# Side-chain substitutions in a minibinder against an alphaproteobacterial RNA-binding protein

The target was an RNA-binding protein from Alphaproteobacteria, possibly a single domain of it.

Target sequence: MRLDNWLTRARFCKTRQQAHKIITGPGFRLNGRKIDKVHARVAEGDVLVMFHLGALAEIHVTTLPLRRGNADEARSCYIRKAV

Starting binder sequence: GSELSEEERRRRMEVLSFAWMIYILFFDEGGEEEEEEEEEDEEEVEEILRKAYNEFPEYVPEFEELLEIIKRMRGKSWEEVKRLFDEYEREIEQ

Modelled complex:
Amino acid sequence: MRLDNWLTRARFCKTRQQAHKIITGPGFRLNGRKIDKVHARVAEGDVLVMFHLGALAEIHVTTLPLRRGNADEARSCYIRKAV
Amino acid sequence: GSELSEEERRRRMEVLSFAWMIYILFFDEGGEEEEEEEEEDEEEVEEILRKAYNEFPEYVPEFEELLEIIKRMRGKSWEEVKRLFDEYEREIEQ
């Protein structure tokens, strides 16, 4: 699944343009790697590091949603761990 | 650089990541509306930063460092801002 769609559907941002900036921004990692391509893909079991709720956090991808659901559905797509 | 503890590197990366999110939420979205807002940027930046800091009060004492980063973003193109942030990120990770 495209990472920009996942971020939008999981409610980390509202638009794909914002997702692209998040993906290439400081501190963002996908499985430990800096991402320089906005078309990167994500799968279940992948680990993101990103700024979330006031800190850098590990975001463990558990589900690939088919649509942008409500906040509860979005939160069910990942497990957040403090870094 | 290379003498930074892992905890200090993470703290600096959090400040930088926070500054980036402020840019995305407050400046990039507002920048679409045209040039007419660009002249009051410095005072507006401080007010925006105060609002962001009130949302995330646990960011004491990064306020002064964050303010300096935000001020340096004003008047720069997207490419210049991105390059600035990439440089900061590399310095933290060295």

Every structure and every effect on binding described here was predicted by computation, and none was measured.

## Step 1: E89→D

Replacing E89 of the binder with aspartate gave a predicted loss against the starting design, which served as the first parent sequence. From helix 4, the glutamate had packed against target P26 and K34, hydrogen-bonded to the backbone of G27, and formed salt bridges with R29 and K34. D89 retained only the salt bridge to K34. Elsewhere, binder R10 lost contact with target V83.

Aspartate carries the same charge as glutamate but is shorter by one methylene group. The result suggested that this position needed reach as well as charge to engage the target's loops.

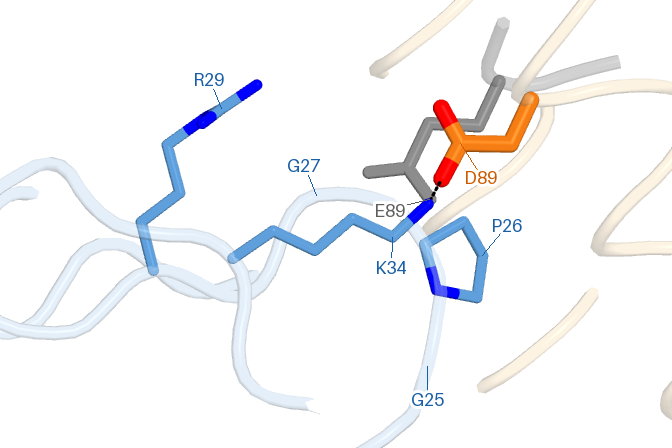
E89→D beside target G25, P26, G27, R29 and K34, with the old side chain in gray, the new one in orange and the target's residues in blue. Throughout, dashed lines are the polar contacts of just the one model drawn; the text goes by what most predictions agree on, which may be fewer bonds.

## Step 2: E93→Q

With E93→Q, predicted affinity was lower than for the parent sequence. E93, further along helix 4, had formed a salt bridge with target R29, whereas Q93 only grazed that arginine. Glutamine is nearly the same size as glutamate but is neutral, so the missing negative charge was the likely cause. The glutamate stayed.

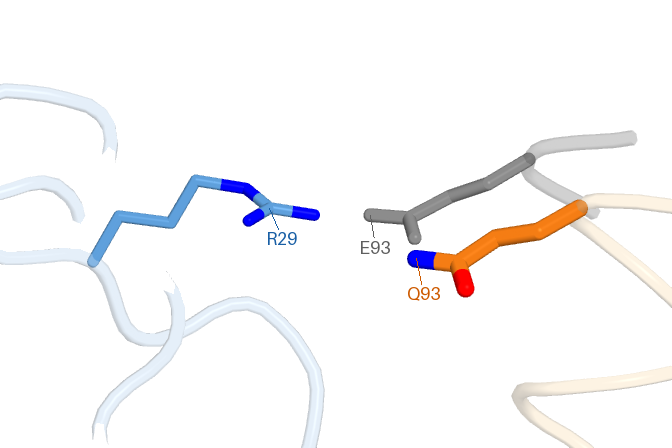
E93→Q shown with target R29.

## Step 3: E14→V + W20→H + K82→R

The combination E14→V + W20→H + K82→R came out behind in the prediction and was not kept. The variant could not be placed on the target with confidence, so only the old contacts offered guidance.

In helix 1 of the binder, E14 had packed against target A55 and L56 and hydrogen-bonded to the L56 backbone. W20 had lain against target K21, G25 and P26, with a hydrogen bond to the K21 backbone. In helix 4, K82 had touched target T24 and bonded to its backbone. Valine has no polar side-chain group, and histidine covers less surface than tryptophan, but the loss could not be assigned to any one substitution.

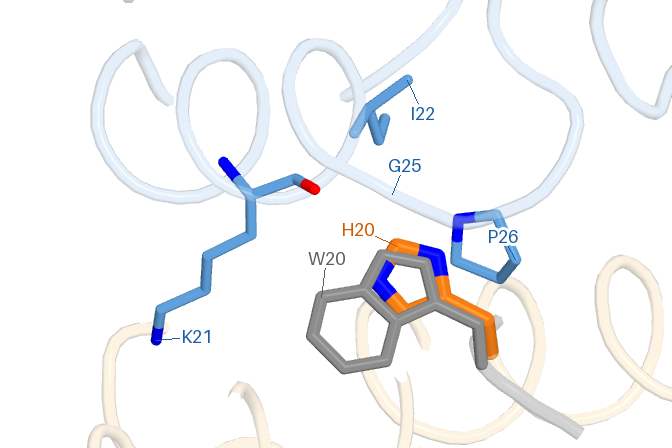
W20→H shown with target K21, I22, G25 and P26.

## Step 4: E32→L + K82→T + E89→R

A large predicted loss followed E32→L + K82→T + E89→R, and the parent sequence remained in place. Again, no reliable bound arrangement emerged. Binder E32, in helix 2, had made no lasting contact with the target, and threonine offered much less reach toward target T24 than K82 had. Arginine at position 89 put a positive charge where glutamate had paired with target R29 and K34. Repulsion was a plausible contributor, although this step did not isolate it.

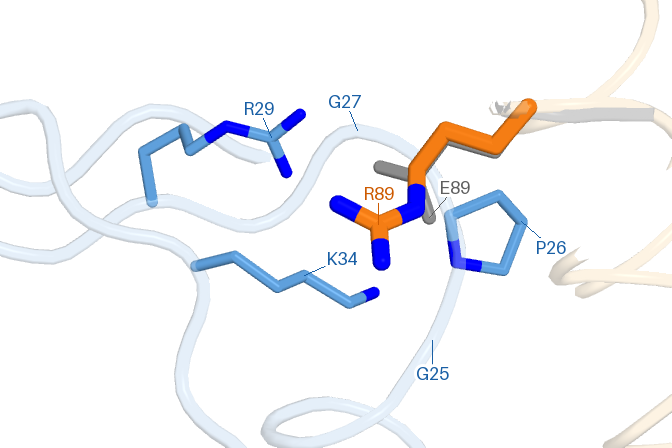
E89→R with target G25, P26, G27, R29 and K34, the variant being superimposed on the earlier design's pose.

## Step 5: L16→Y

On its own, L16→Y made predicted affinity much lower, and it was rejected. L16, in helix 1, had packed against target P26, a good match between an aliphatic side chain and the nonpolar proline ring. The tyrosine variant had no dependable modelled position on the target. Its larger, rigid ring may have crowded the proline or disturbed the binder's own packing, but neither explanation could be checked.

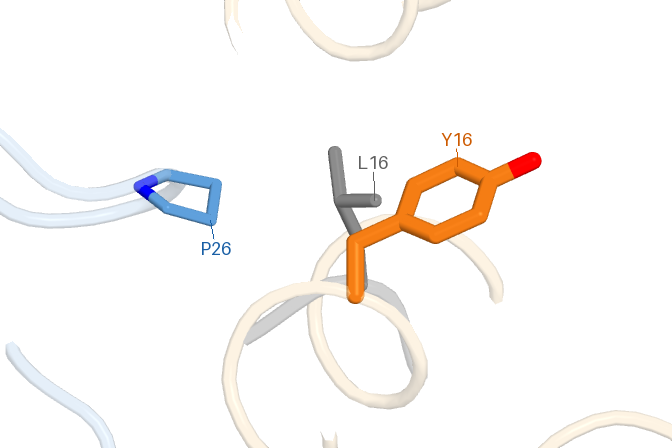
L16→Y shown with target P26.

## Step 6: L16→Q + E29→Q + E89→N

The variant carrying L16→Q + E29→Q + E89→N came out far behind the parent sequence in the prediction and was dropped. How it sat on the target was uncertain. Binder E29, in a loop, had only brushed target Q18, but the other substitutions altered the neighbors of target P26. Glutamine made position 16 polar, while asparagine shortened position 89 and removed the charge that had paired with target R29 and K34. Either change, or both, could have accounted for the result.

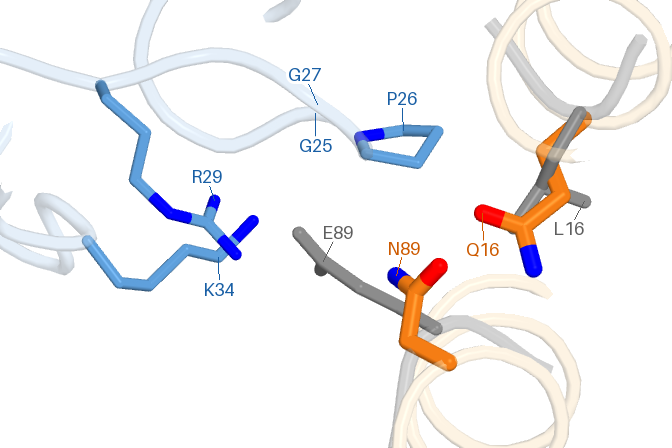
E89→N and L16→Q with target G25, P26, G27, R29 and K34, the variant being overlaid on the earlier design's pose.

## Step 7: F56→Y + E58→D + E89→Y

For F56→Y + E58→D + E89→Y the outcome was a predicted loss, leaving the parent sequence unchanged. The binder shifted on the target. Y89 packed against target P26, G27, F51 and L56, but lacked the glutamate's salt bridges and hydrogen bond. Binder loop residue 56 moved from target G54 to L53, and position 58, in helix 3, made no consistent contact in either form.

Helix 1 changed partners too. Binder M13 left target P26 and G27 for F51, S17 gained packing against G54 and a hydrogen bond to the A55 backbone, and R10 lost V83. The new contacts apparently did not make up for those surrendered, though the share of each substitution was unknown.

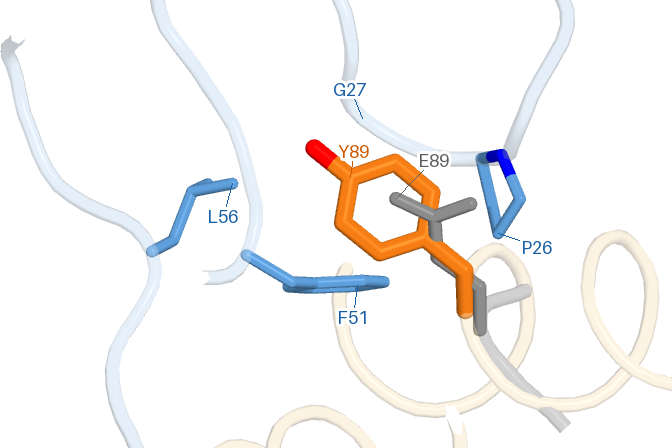
E89→Y with target P26, G27, F51 and L56, the old binder being superimposed on the new pose.

## Step 8: R10→Y + L16→A + E89→Q

Predicted affinity was far lower with R10→Y + L16→A + E89→Q, and none of these was retained. The model gave no trustworthy placement of the binder. R10, in helix 1, had rested against target V83. Alanine removed most of the side chain that had met target P26, and glutamine preserved the length of E89 without its charge. Although the effects could not be separated, the result was consistent with a need for leucine's size and shape at position 16 and for an acid at position 89.

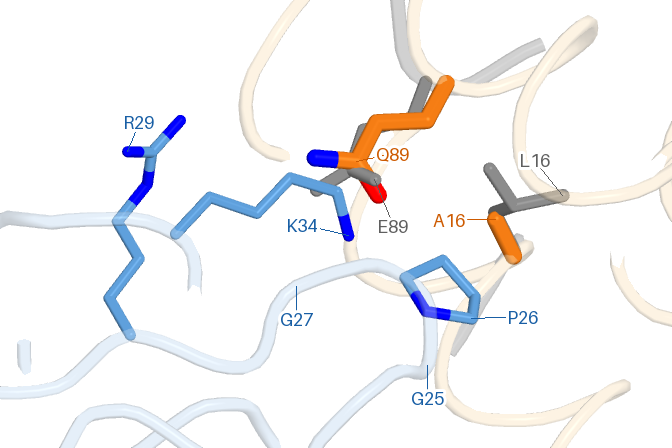
E89→Q and L16→A shown with target G25, P26, G27, R29 and K34.

## Step 9: R10→F + E29→S + K82→N

Together, R10→F + E29→S + K82→N left predicted affinity about unchanged, so the parent sequence stood. F10 kept the contact with target V83 and added one with L56, a nonpolar neighbor suited to a phenyl ring. Meanwhile, S29 gave up the marginal contact with target Q18, and N82 no longer held target T24. A gain at position 10 may have offset a loss at position 82, or all of these changes may have mattered little.

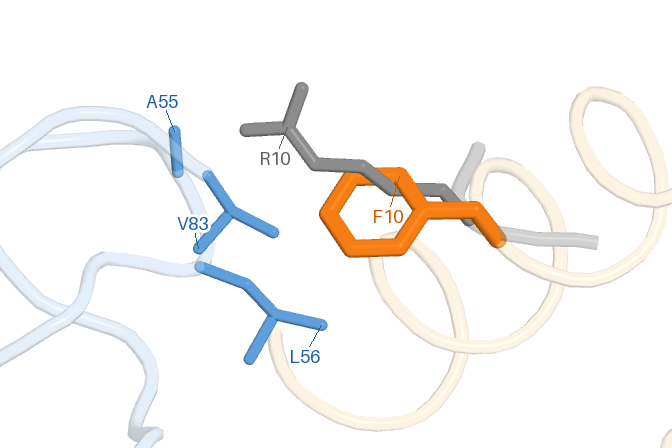
R10→F shown with target A55, L56 and V83.

## Step 10: R10→L + F18→M + E37→Q

The set R10→L + F18→M + E37→Q came out ahead in the prediction and became the new parent sequence. Like phenylalanine before it, L10 packed against both target L56 and V83. Nearby in helix 1, M18 preserved the contact with target F51 using a more flexible side chain. Position 37, in helix 2, had no persistent target contact before or after.

Placing leucine against a hydrophobic patch was an attractive explanation. However, F10 had reached the same residues without a net predicted gain, and neither M18 nor Q37 was tested alone, so the credit belonged to the set.

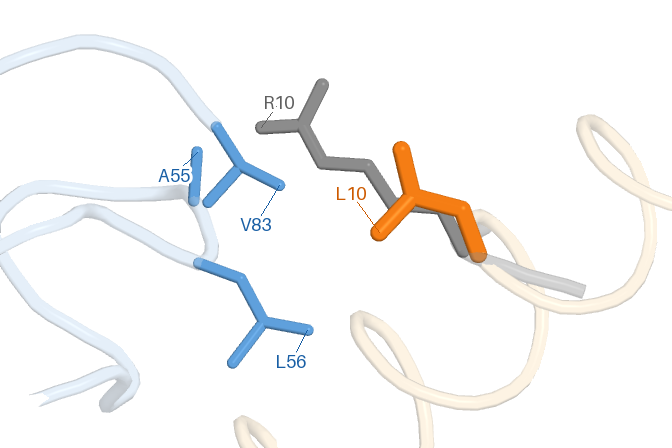
R10→L shown with target A55, L56 and V83.

## Step 11: W78→Y

W78→Y came out roughly level with the new parent sequence in the prediction and was not adopted. Both aromatic side chains packed from helix 4 against target K21. A lysine offers a stretch of hydrocarbon as well as a charged tip, and either ring seemed able to cover it adequately.

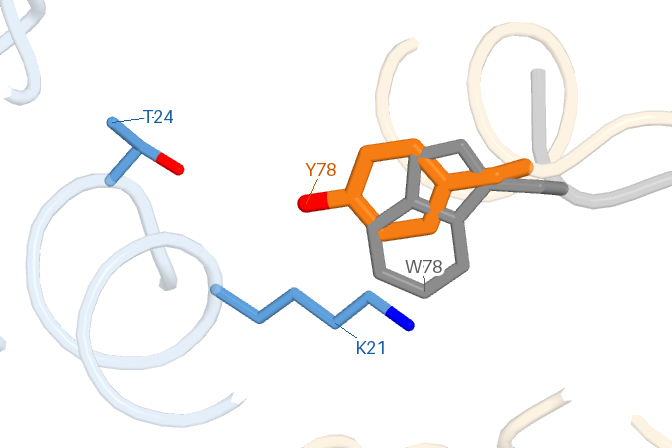
W78→Y shown with target K21 and T24.

## Step 12: K82→L

A predicted loss accompanied K82→L, so lysine remained in the parent sequence. K82 had packed against target T24 and hydrogen-bonded to its backbone, while leucine made no stable contact. A shorter, nonpolar side chain was probably a poor match for this polar spot. Loss of the contact might not have been the whole explanation, since N82 had also lost it in step 9, in different company, with little net effect.

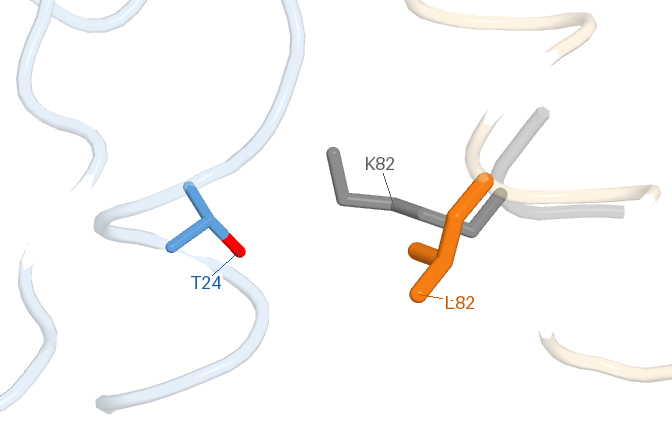
K82→L shown with target T24.

## Step 13: K82→R

Predicted affinity was higher with K82→R, and this variant took over as the parent sequence. R82 packed against target T24 without the backbone hydrogen bond that lysine had made. Other contacts appeared farther away: binder I24 packed against target Q18, while binder Q37 packed against target K14 and binder D41 formed a salt bridge with it.

The local contacts did not explain the predicted gain. Arginine, long and positive like lysine, may have favored a seating that brought helix 2 to the target. The same substitution had been part of the unfavorable combination in step 3, which illustrated why a group result cannot be applied to each member.

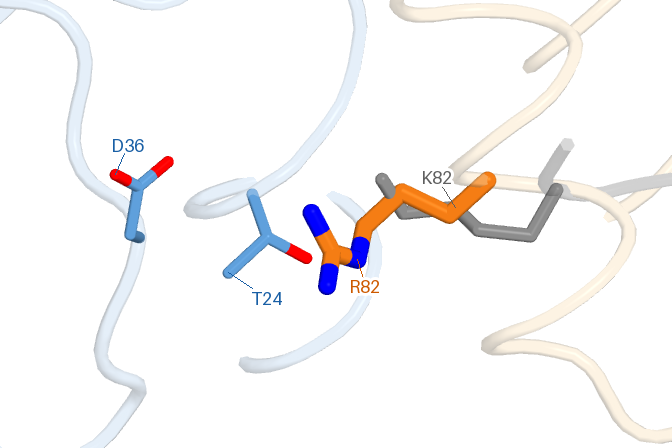
K82→R shown with target T24 and D36.

## Step 14: W20→F

The single substitution W20→F produced a large predicted loss and was discarded. F20 still packed against target K21, G25 and P26, but the hydrogen bond to the K21 backbone disappeared. Binder I24 also lost target I22, and binder Q37 and D41 lost target K14.

Tryptophan combines a broad ring surface with an NH donor, whereas phenylalanine is smaller and has no side-chain donor. The indole therefore probably helped fix the binder's position, with consequences well beyond its immediate neighbors.

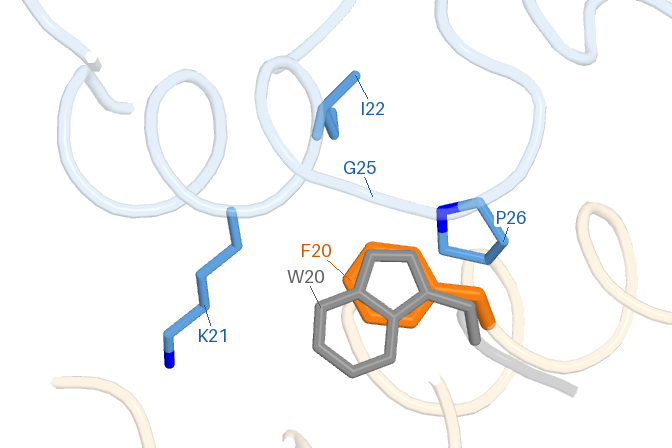
W20→F shown with target K21, I22, G25 and P26.

## Step 15: W20→F + G30→E + F56→L

The variant W20→F + G30→E + F56→L also fell far behind the parent sequence in the prediction and was set aside. F20 again kept its packing but lacked the hydrogen bond, and the same contacts with target I22 and K14 were lost. Neither binder loop substitution supplied much in return. E30, like the glycine, did not engage the target. L56 of the binder only skimmed target G54, which F56 no longer contacted steadily in this parent sequence. Given step 14, W20→F was probably sufficient to explain the outcome.

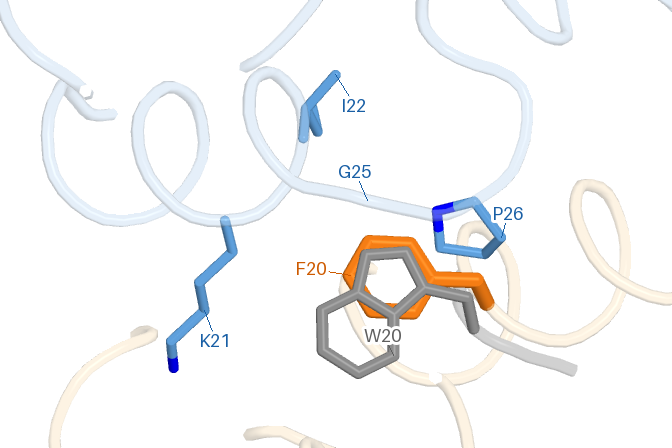
W20→F from the step 15 variant, with target K21, I22, G25 and P26.

## Step 16: W20→F + W78→Y + L84→F

With W20→F + W78→Y + L84→F, predicted affinity was again much lower, and the parent sequence was retained. Y78 packed against target K21 as tryptophan had, and position 84, in helix 4, stayed clear of steady contact. Binder L25 gained packing against target C13, and R82 gained hydrogen bonds to target T24, including its backbone.

Nevertheless, the bond from position 20 to the target K21 backbone was absent, as were the contacts of binder I24 with target I22 and of binder Q37 and D41 with target K14. Additional bonds elsewhere did not appear to replace what W20 provided.

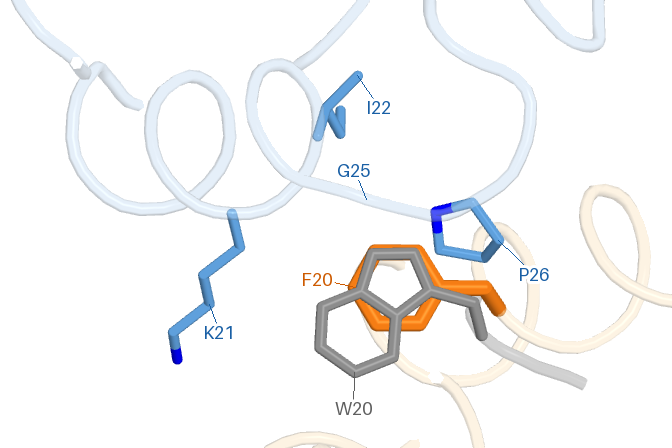
W20→F from the step 16 variant, with target K21, I22, G25 and P26.

## Step 17: I24→L

I24→L gave a large predicted loss and was not carried forward. From helix 1, I24 had packed against target Q18, K21 and I22, but leucine reached only K21. Binder Q37 and D41 lost target K14, and binder K51 lost target G54, although R82 gained a hydrogen bond to the target T24 backbone.

Isoleucine and leucine have the same composition, but isoleucine branches closer to the backbone. That shape presumably fitted the surface of the target helix in a way that hydrophobicity alone could not reproduce.

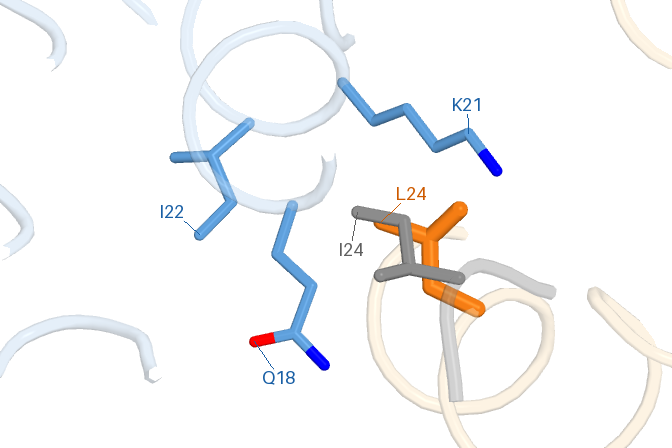
I24→L shown with target Q18, K21 and I22.

## The resulting design

The best design was the parent sequence established in step 13, carrying R10→L + F18→M + E37→Q + K82→R. It came out far ahead of the starting design in the prediction, and its interface was modelled with confidence.

Final binder sequence: GSELSEEERLRRMEVLSMAWMIYILFFDEGGEEEEEQEEEDEEEVEEILRKAYNEFPEYVPEFEELLEIIKRMRGKSWEEVRRLFDEYEREIEQ

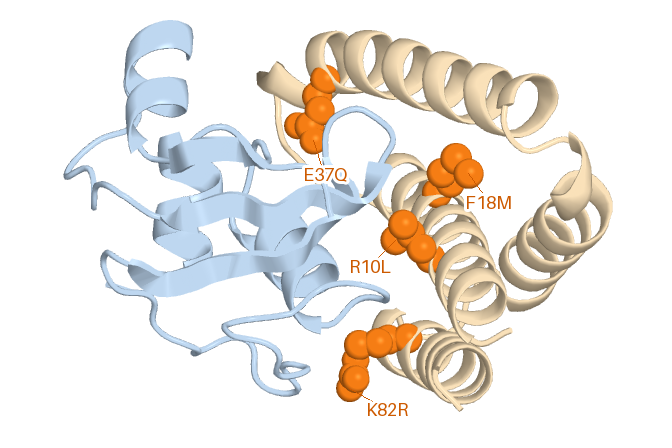
The whole final complex, with the target in pale blue, the binder in pale orange and the side chains that differ from the start as orange spheres.

## What the predictions favored against this target

The predictions favored a closely fitted helix 1. Its most sensitive tested positions were L16 against target P26, W20 against target K21, G25 and P26 with a hydrogen bond to the K21 backbone, and I24 against target Q18, K21 and I22. Tyrosine at 16, phenylalanine at 20 and leucine at 24 each caused a large predicted loss alone, making even conservative substitutions here something to avoid. Binder M13, E14, S17 and M21 completed this face, though none was tested singly. Nonpolar L10 and M18 met target L56 and F51, and were favored as a set with Q37.

On helix 4, the predictions favored glutamates facing the target's basic loop residues: E89 for R29 and K34, and E93 for R29. Shortening the first or neutralizing the second lowered predicted affinity, and every variant that replaced E89 fell behind. Position 82, beside target T24, did best with arginine and poorly with leucine, while position 78 accepted either tryptophan or tyrosine against target K21.

In the final model, binder E40 and D41 also paired with target K14, and binder D86 with target K34, although these positions were never varied. Overall, the predictions favored exact nonpolar shapes around target K21 and P26, a preserved backbone hydrogen bond from W20, and acidic side chains long enough to reach the surrounding positive charges.